The target is the acetolactate synthase small subunit from Actinomycetes.

Target sequence: MGEGHLSMTTNQQQAPTGTPDYVMSPNSQTLSVLVENKPGALTRVTALFSRRGYNISSLAVGPTEHPEISRITVVVDVEQHRLEQITKQLNKLVNVLKIVQLDPRQTVQRELILIKVTADSSTRTPVLEIVQMFRAKVVDAASDSVTIEATGTQDKLTALLGMLEEFGIREIVKSGEVAIGRGGRAITDRALLS

Starting minibinder: MTPEERRRFREALEEGIVAVVDRSTSPEVIERLRRAGVPVFVIDRDDPEMLQAMVEVSHEVGDPFFLLLDPDAFLATLS

Predicted starting complex, target first:
Amino acid sequence: MGEGHLSMTTNQQQAPTGTPDYVMSPNSQTLSVLVENKPGALTRVTALFSRRGYNISSLAVGPTEHPEISRITVVVDVEQHRLEQITKQLNKLVNVLKIVQLDPRQTVQRELILIKVTADSSTRTPVLEIVQMFRAKVVDAASDSVTIEATGTQDKLTALLGMLEEFGIREIVKSGEVAIGRGGRAITDRALLS
Amino acid sequence: MTPEERRRFREALEEGIVAVVDRSTSPEVIERLRRAGVPVFVIDRDDPEMLQAMVEVSHEVGDPFFLLLDPDAFLATLS
């Protein structure tokens, strides 16, 4: 058939789309910053990060077990020496109680991403099976796309994106990362009781 | 934060993931998040009382919110 020996014209397949930018650099460091719940505390922390050019896209801001203390989780892409400088600057801010650089082996870390994937009537089912495999969630569906909300570690999210890549990833939006130390010891215990 | 704004923020946190952005954030990024079903709240970074109120609500609900600092970085991940 097609006995002209036309090449399949696989030339129409472009090189694979580039690696998504979500991949964190090997210099990424996670800080947990404990602050008092006072007016201006969060504003001063965010201003420091904005003015120092540390290339930080987001902060996760949430409660601790102490109603007067909040936790800010931030990922910065800097070398260890610069990280020490950031820590010194943060410690000088009003209402910053403690800053901990989290060791990945001793922390639980999670990130949220939103992924828009091409999915037509022939490909939607395989896409949905991948979503289920990773325990992710469909948050929007259209005739030619599916938008997926996923949370997890960087390794899990990288694997999910790798499996979706063959269908065409159209958009990725990242929220930032949250992290907490493993085990029963709380960072706030060390800040308050030493 | 007005009582109405506080109520809307609390309800959004109770439902799921909430993004907080500065007023300078690209409308395109805001619209993409909202189309994906993520509530987006806009703040003026010169208004520390708004952020403080959001922190207080986060403590009351027990869930974090996500403060987006560099909307252009999000646009770089979208294509």

Every structure and outcome here is a computed prediction, not a measurement.

The first trial is F66W. The binder's F66 sits in strand 3, against target A60, S175 and G176. Think of F66W as neutral for predicted binding, so the starting design remains the incumbent, the best design so far. Tryptophan keeps those neighbors and also reaches target V178. There seems to be room for a larger ring, but little reward for it.

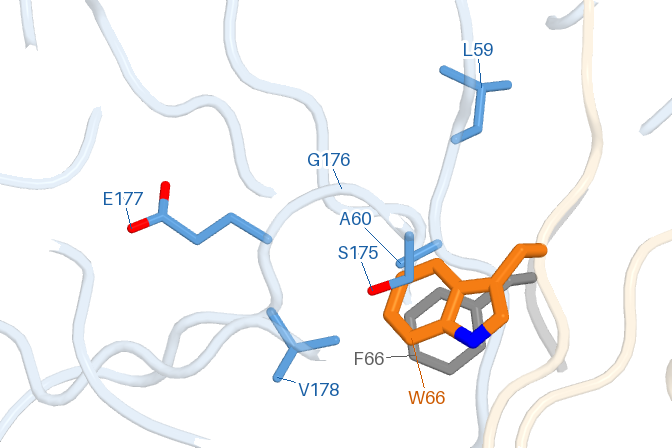
F66W near target A60, S175, G176 and V178, with the old side chain gray, the new one orange and target residues blue. Dashes in these pictures mark polar contacts in a single prediction; only those that persist from model to model count as bonds in the text.

Next is Q52P, in binder helix 3. The glutamine hydrogen-bonds to the backbone of target N37 and K38 and rests against K38 and P39. Predicted binding strength for this variant is far lower than for the incumbent. It cannot be placed reliably on the target. Proline has no side-chain group to make those bonds, and it may also distort the helix.

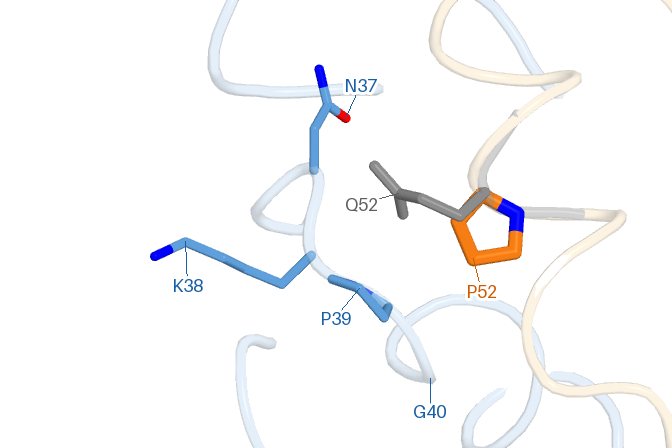
Q52P, overlaid on the earlier pose, beside target N37, K38, P39 and G40.

H59E lies further along that helix, where histidine hydrogen-bonds to target N37, S70 and the I69 backbone while touching N37, P63 and P67. Against the target, H59E makes for a much worse predicted binder. No dependable binding geometry emerges. Glutamate probably cannot reproduce the ring's combination of flat packing surface and hydrogen-bond donation.

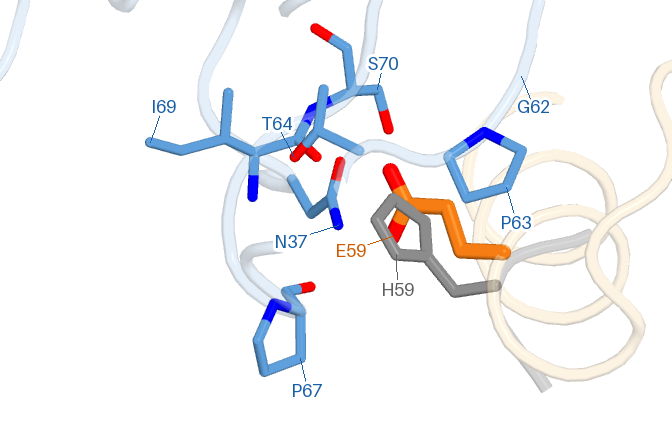
H59E, overlaid on the earlier pose, among target N37, P63, P67, I69 and S70.

L69Q alters the binder loop after strand 3. The leucine nestles among target T46, F49, I56 and L59, and its backbone bonds to that of target S57. With L69Q, predicted binding weakens. The variant's placement is uncertain, but a polar amide is plausibly a poor match for this largely hydrophobic patch.

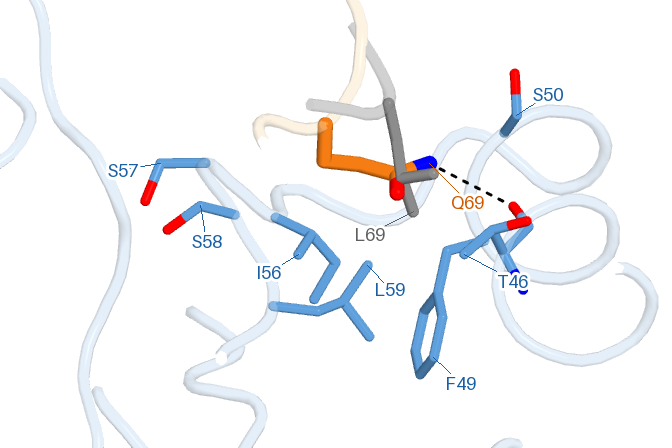
L69Q with target T46, F49, I56, S57 and L59.

F65I changes a binder strand 3 residue that both lies against target V61 and pairs with its backbone. Think of F65I as a downgrade to predicted binding. The modelled complex is too uncertain to give new contacts. Isoleucine is hydrophobic and generally comfortable in strands, so the missing ingredient may be the ring's reach or shape.

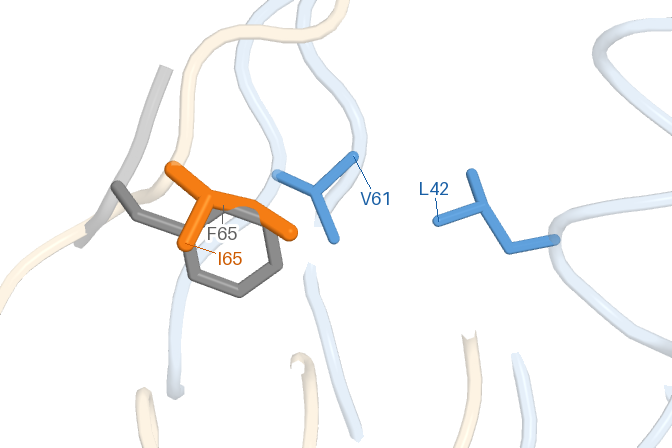
F65I next to target L42 and V61.

On the same strand comes L67H. The leucine touches target T46 and makes a main-chain hydrogen bond with target L59. Computed binding strength for L67H falls far below the incumbent's. No trustworthy pose results. A likely problem is that histidine's polar nitrogens would be buried beside the paired strands without suitable partners.

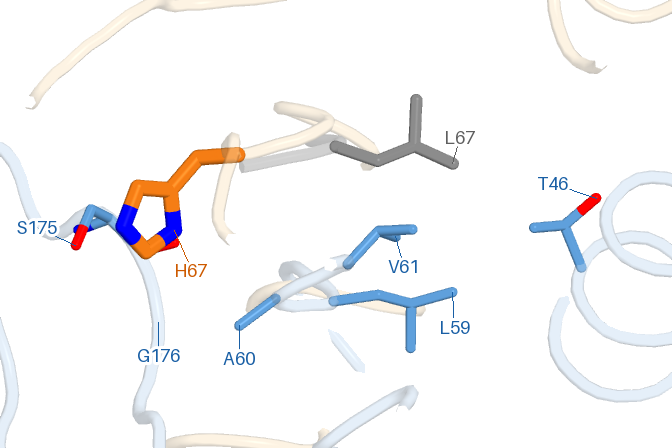
L67H, superimposed on the earlier pose, near target T46, L59, A60 and V61.

A73E is in binder helix 4, where alanine only grazes target S57. Against the target, A73E makes for an essentially unchanged binder in the prediction, and it is not kept. Glutamate also just brushes S57, while binder F74 loses target V173 and K174 and binder L78 loses target I172. Those helix 4 contacts may contribute little.

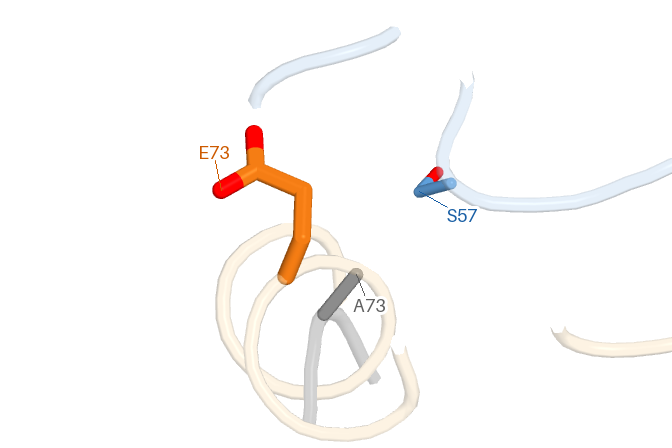
A73E beside target S57.

D63R reverses the charge of a binder loop residue that makes only marginal contact with target P63. With D63R, predicted binding improves, and this variant becomes the incumbent. Arginine has no more contact with the proline than aspartate did, so the contacts don't explain the gain. An electrostatic effect is possible, from either losing the negative charge or adding a positive one.

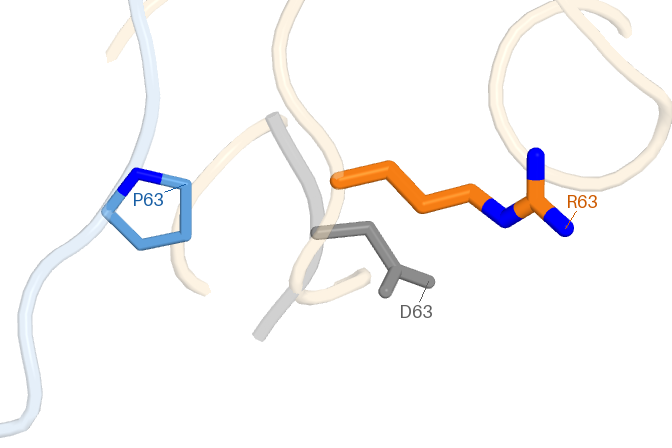
The binder's D63R beside target P63.

L67M revisits the binder leucine that meets target T46 and pairs with the backbone of target L59. Think of L67M as a neutral change for modelled binding, so leucine stays. Methionine preserves both interactions and also touches target L42 and V61. Elsewhere, binder F65 gains target L42 and binder L78 loses target V173. Taken with the histidine result, this suggests that nonpolar character matters more here than exact shape.

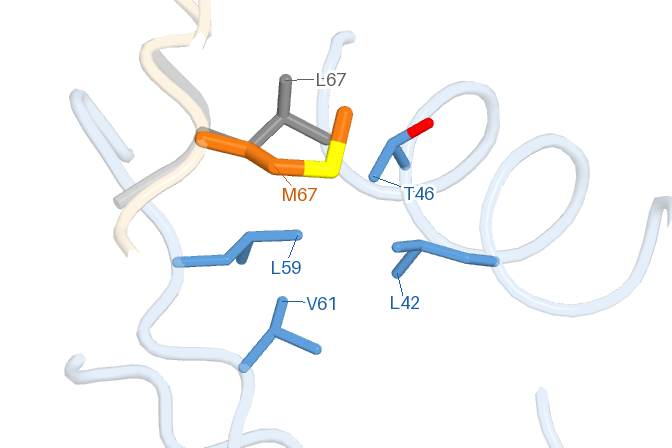
L67M among target L42, T46, L59 and V61.

V38F enlarges a binder loop residue that rests on target V173. Predicted binding strength for V38F is higher than for the incumbent, so it is carried forward with D63R. The phenylalanine itself only skims target K174. Binder L51 gains target T43, and binder L69 and D70 settle against target S57. Meanwhile, L69 loses target I56, and binder L78 loses target I172 and V173. The benefit may be indirect, coming from this redistribution of packing.

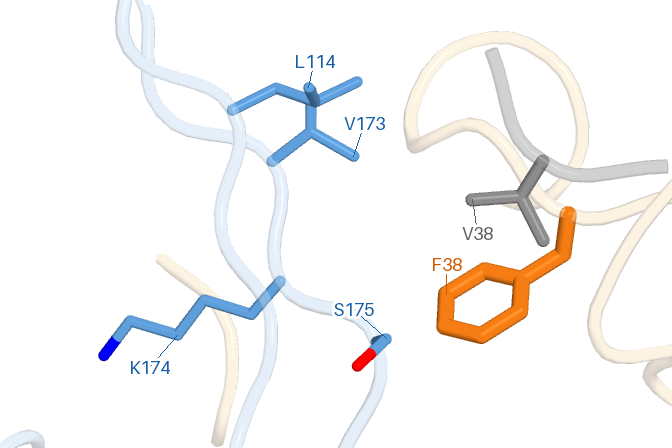
V38F near target L114, V173, K174 and S175.

V55R replaces a valine in binder helix 3 that leans on target N37. Against the target, V55R is expected to make for a far worse binder. The variant has no reliable docked arrangement. Presumably a long, charged side chain is hard to accommodate where the helix comes close to the target.

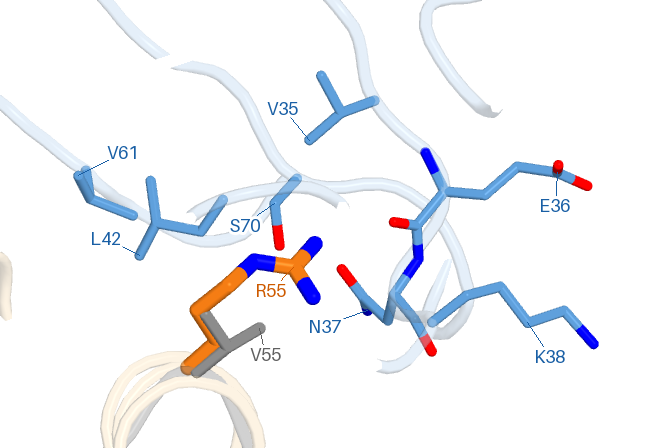
V55R, placed on the earlier pose, with target N37, K38, L42, V61 and S70.

Q52D shortens the binder glutamine, which in the incumbent bonds to the backbone of target N37 and touches K38 and P39. With Q52D, computed binding improves, making V38F+Q52D+D63R the incumbent. The pose shifts, and aspartate keeps P39 while bonding to the backbone of target G40. Binder V55 gains target L42 as binder L67 loses it. A short carboxylate is a good acceptor for a backbone NH, which may be why it suits this target loop.

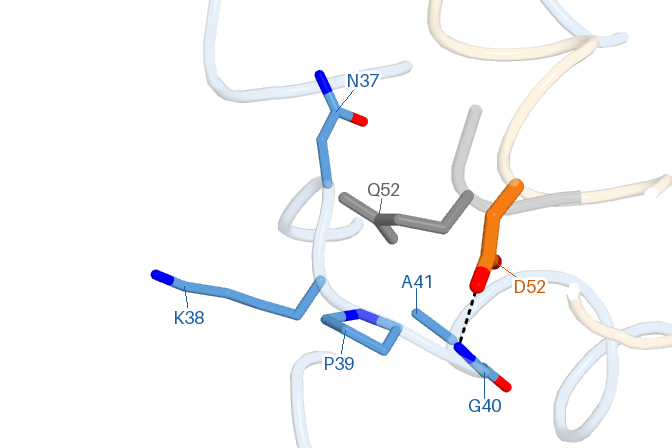
Q52D beside target N37, K38, P39, G40 and A41.

V55R is now tried on this background, where the valine contacts both target N37 and L42. Think of V55R as a large downgrade to predicted binding. Again the complex cannot be modelled with confidence. A similar result with either glutamine or aspartate at binder position 52 points to a local problem with arginine's bulk or charge.

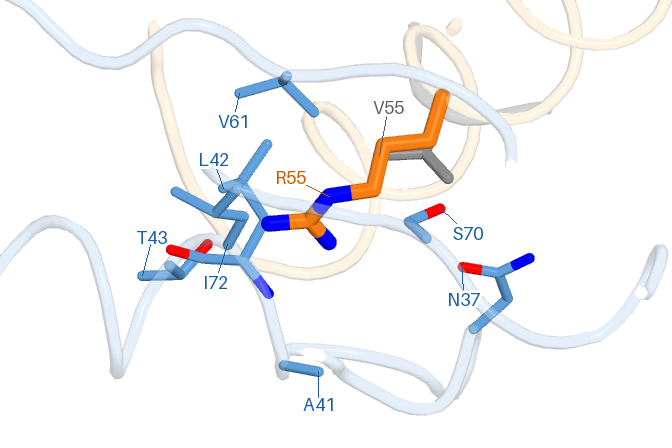
V55R, placed on the earlier pose, with target N37, A41, L42, T43 and V61.

T77R sits in binder helix 4, where threonine touches target S7. Predicted binding strength for T77R seems level with the incumbent, which stays. In a shifted pose, arginine makes only glancing contact with target S28, S57 and V75. Binder H59 gains packing against target N37 but loses its bond to the I69 backbone, and binder V55 loses N37. These trades may roughly cancel.

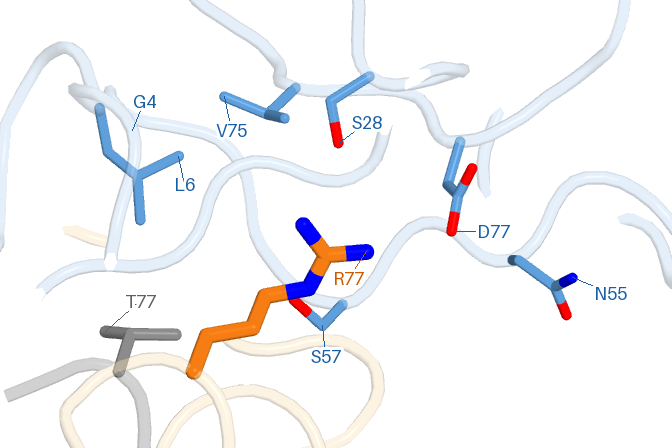
T77R near target S28, S57 and V75.

L69P replaces the binder leucine that now lies against target F49, S57 and L59 and shares a backbone hydrogen bond with S57. Against the target, L69P makes for a far worse binder in the model. The pose moves, leaving proline against target S58 and L59. Binder positions 69 and 70 both lose their backbone bonds and packing with S57, and binder V55 loses target L42. Proline lacks an amide hydrogen and restricts the backbone, so it probably unzips this end of the pairing.

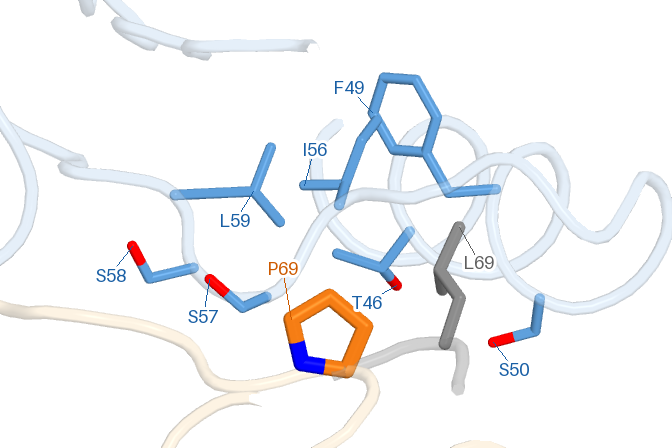
L69P with target F49, S57, S58 and L59.

D52P swaps out the binder aspartate that touches target P39 and bonds to the G40 backbone. With D52P, predicted binding weakens sharply. The binder shifts, proline scarcely reaches P39, the G40 bond is gone, and binder L69 leaves target F49. Both proline trials here are consistent with a need for a hydrogen-bonding side chain, an undistorted helix, or both.

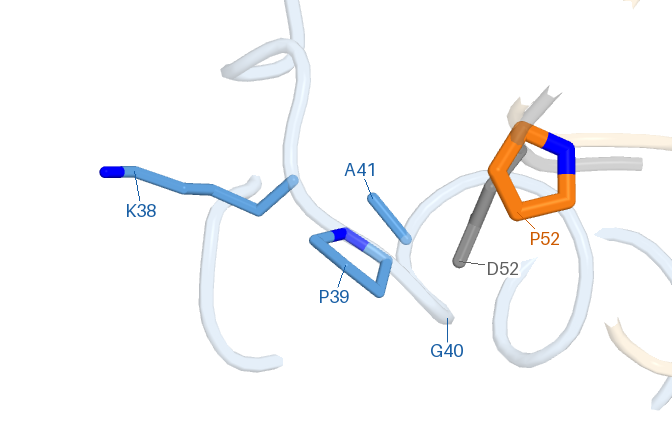
D52P beside target K38, P39, G40 and A41.

R63M removes the charge from the binder loop arginine, which sits at the fringe of target P63. Think of R63M as neutral for expected binding, so arginine is retained. Methionine is just as peripheral. Since an uncharged residue does about as well, the D63R gain more likely comes from removing aspartate than from adding positive charge.

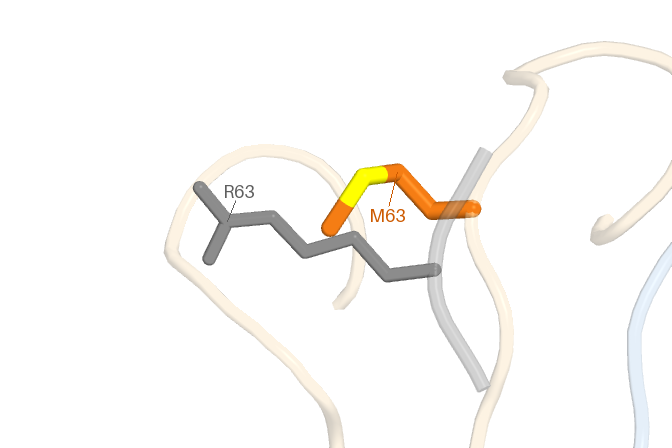
R63M, with no target residue near enough to be drawn.

D52N puts an amide in place of the binder carboxylate that meets target P39 and the G40 backbone. Modelled binding strength for D52N is lower than for the incumbent, so aspartate stays. Asparagine makes the same contacts, which leaves charge as the likeliest explanation. A carboxylate may accept a stronger hydrogen bond or feel the pull of nearby target K38, although no salt bridge is seen.

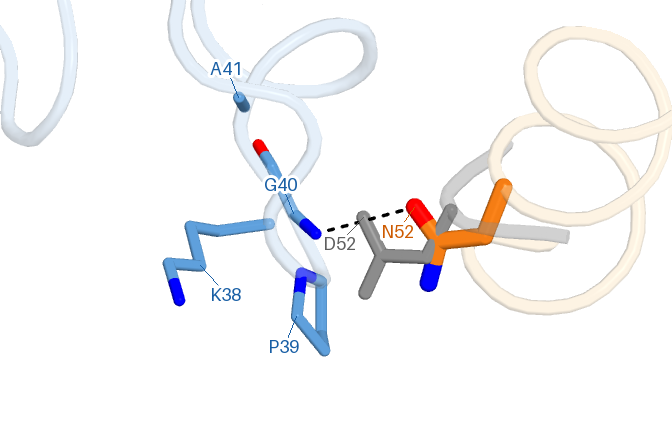
D52N beside target K38, P39, G40 and A41.

The best design overall is V38F+Q52D+D63R. It has a confidently modelled interface and is predicted to bind far better than the start.

Final sequence: MTPEERRRFREALEEGIVAVVDRSTSPEVIERLRRAGFPVFVIDRDDPEMLDAMVEVSHEVGRPFFLLLDPDAFLATLS

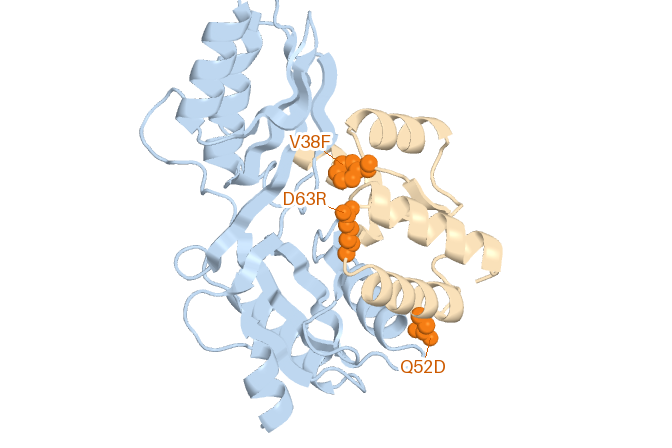
The whole final complex, with the target pale blue, the binder pale orange and the V38F+Q52D+D63R side chains as orange spheres.

For this target, the predictions favor a binder that pairs backbone to backbone with the stretch from S57 to V61. Binder F65 pairs with target V61, L67 with target L59, and L69 and D70 with target S57. The side chains there matter too: phenylalanine over isoleucine at 65, leucine or methionine over histidine at 67, and leucine over glutamine or proline at 69, facing target F49. Either phenylalanine or tryptophan serves at 66.

They also favor a second anchor on binder helix 3, with aspartate at 52 for the target's G40 backbone, a compact valine at 55 against target N37 and L42, and histidine at 59 for hydrogen bonds around target N37 and S70. Avoid proline at 52, arginine at 55 and glutamate at 59, and don't count on asparagine to stand in for D52.

At the binder's edges, the predictions prefer phenylalanine to valine at 38, and arginine or methionine to aspartate at 63, though direct contacts explain neither preference. The changes tried at 73 and 77 make little difference.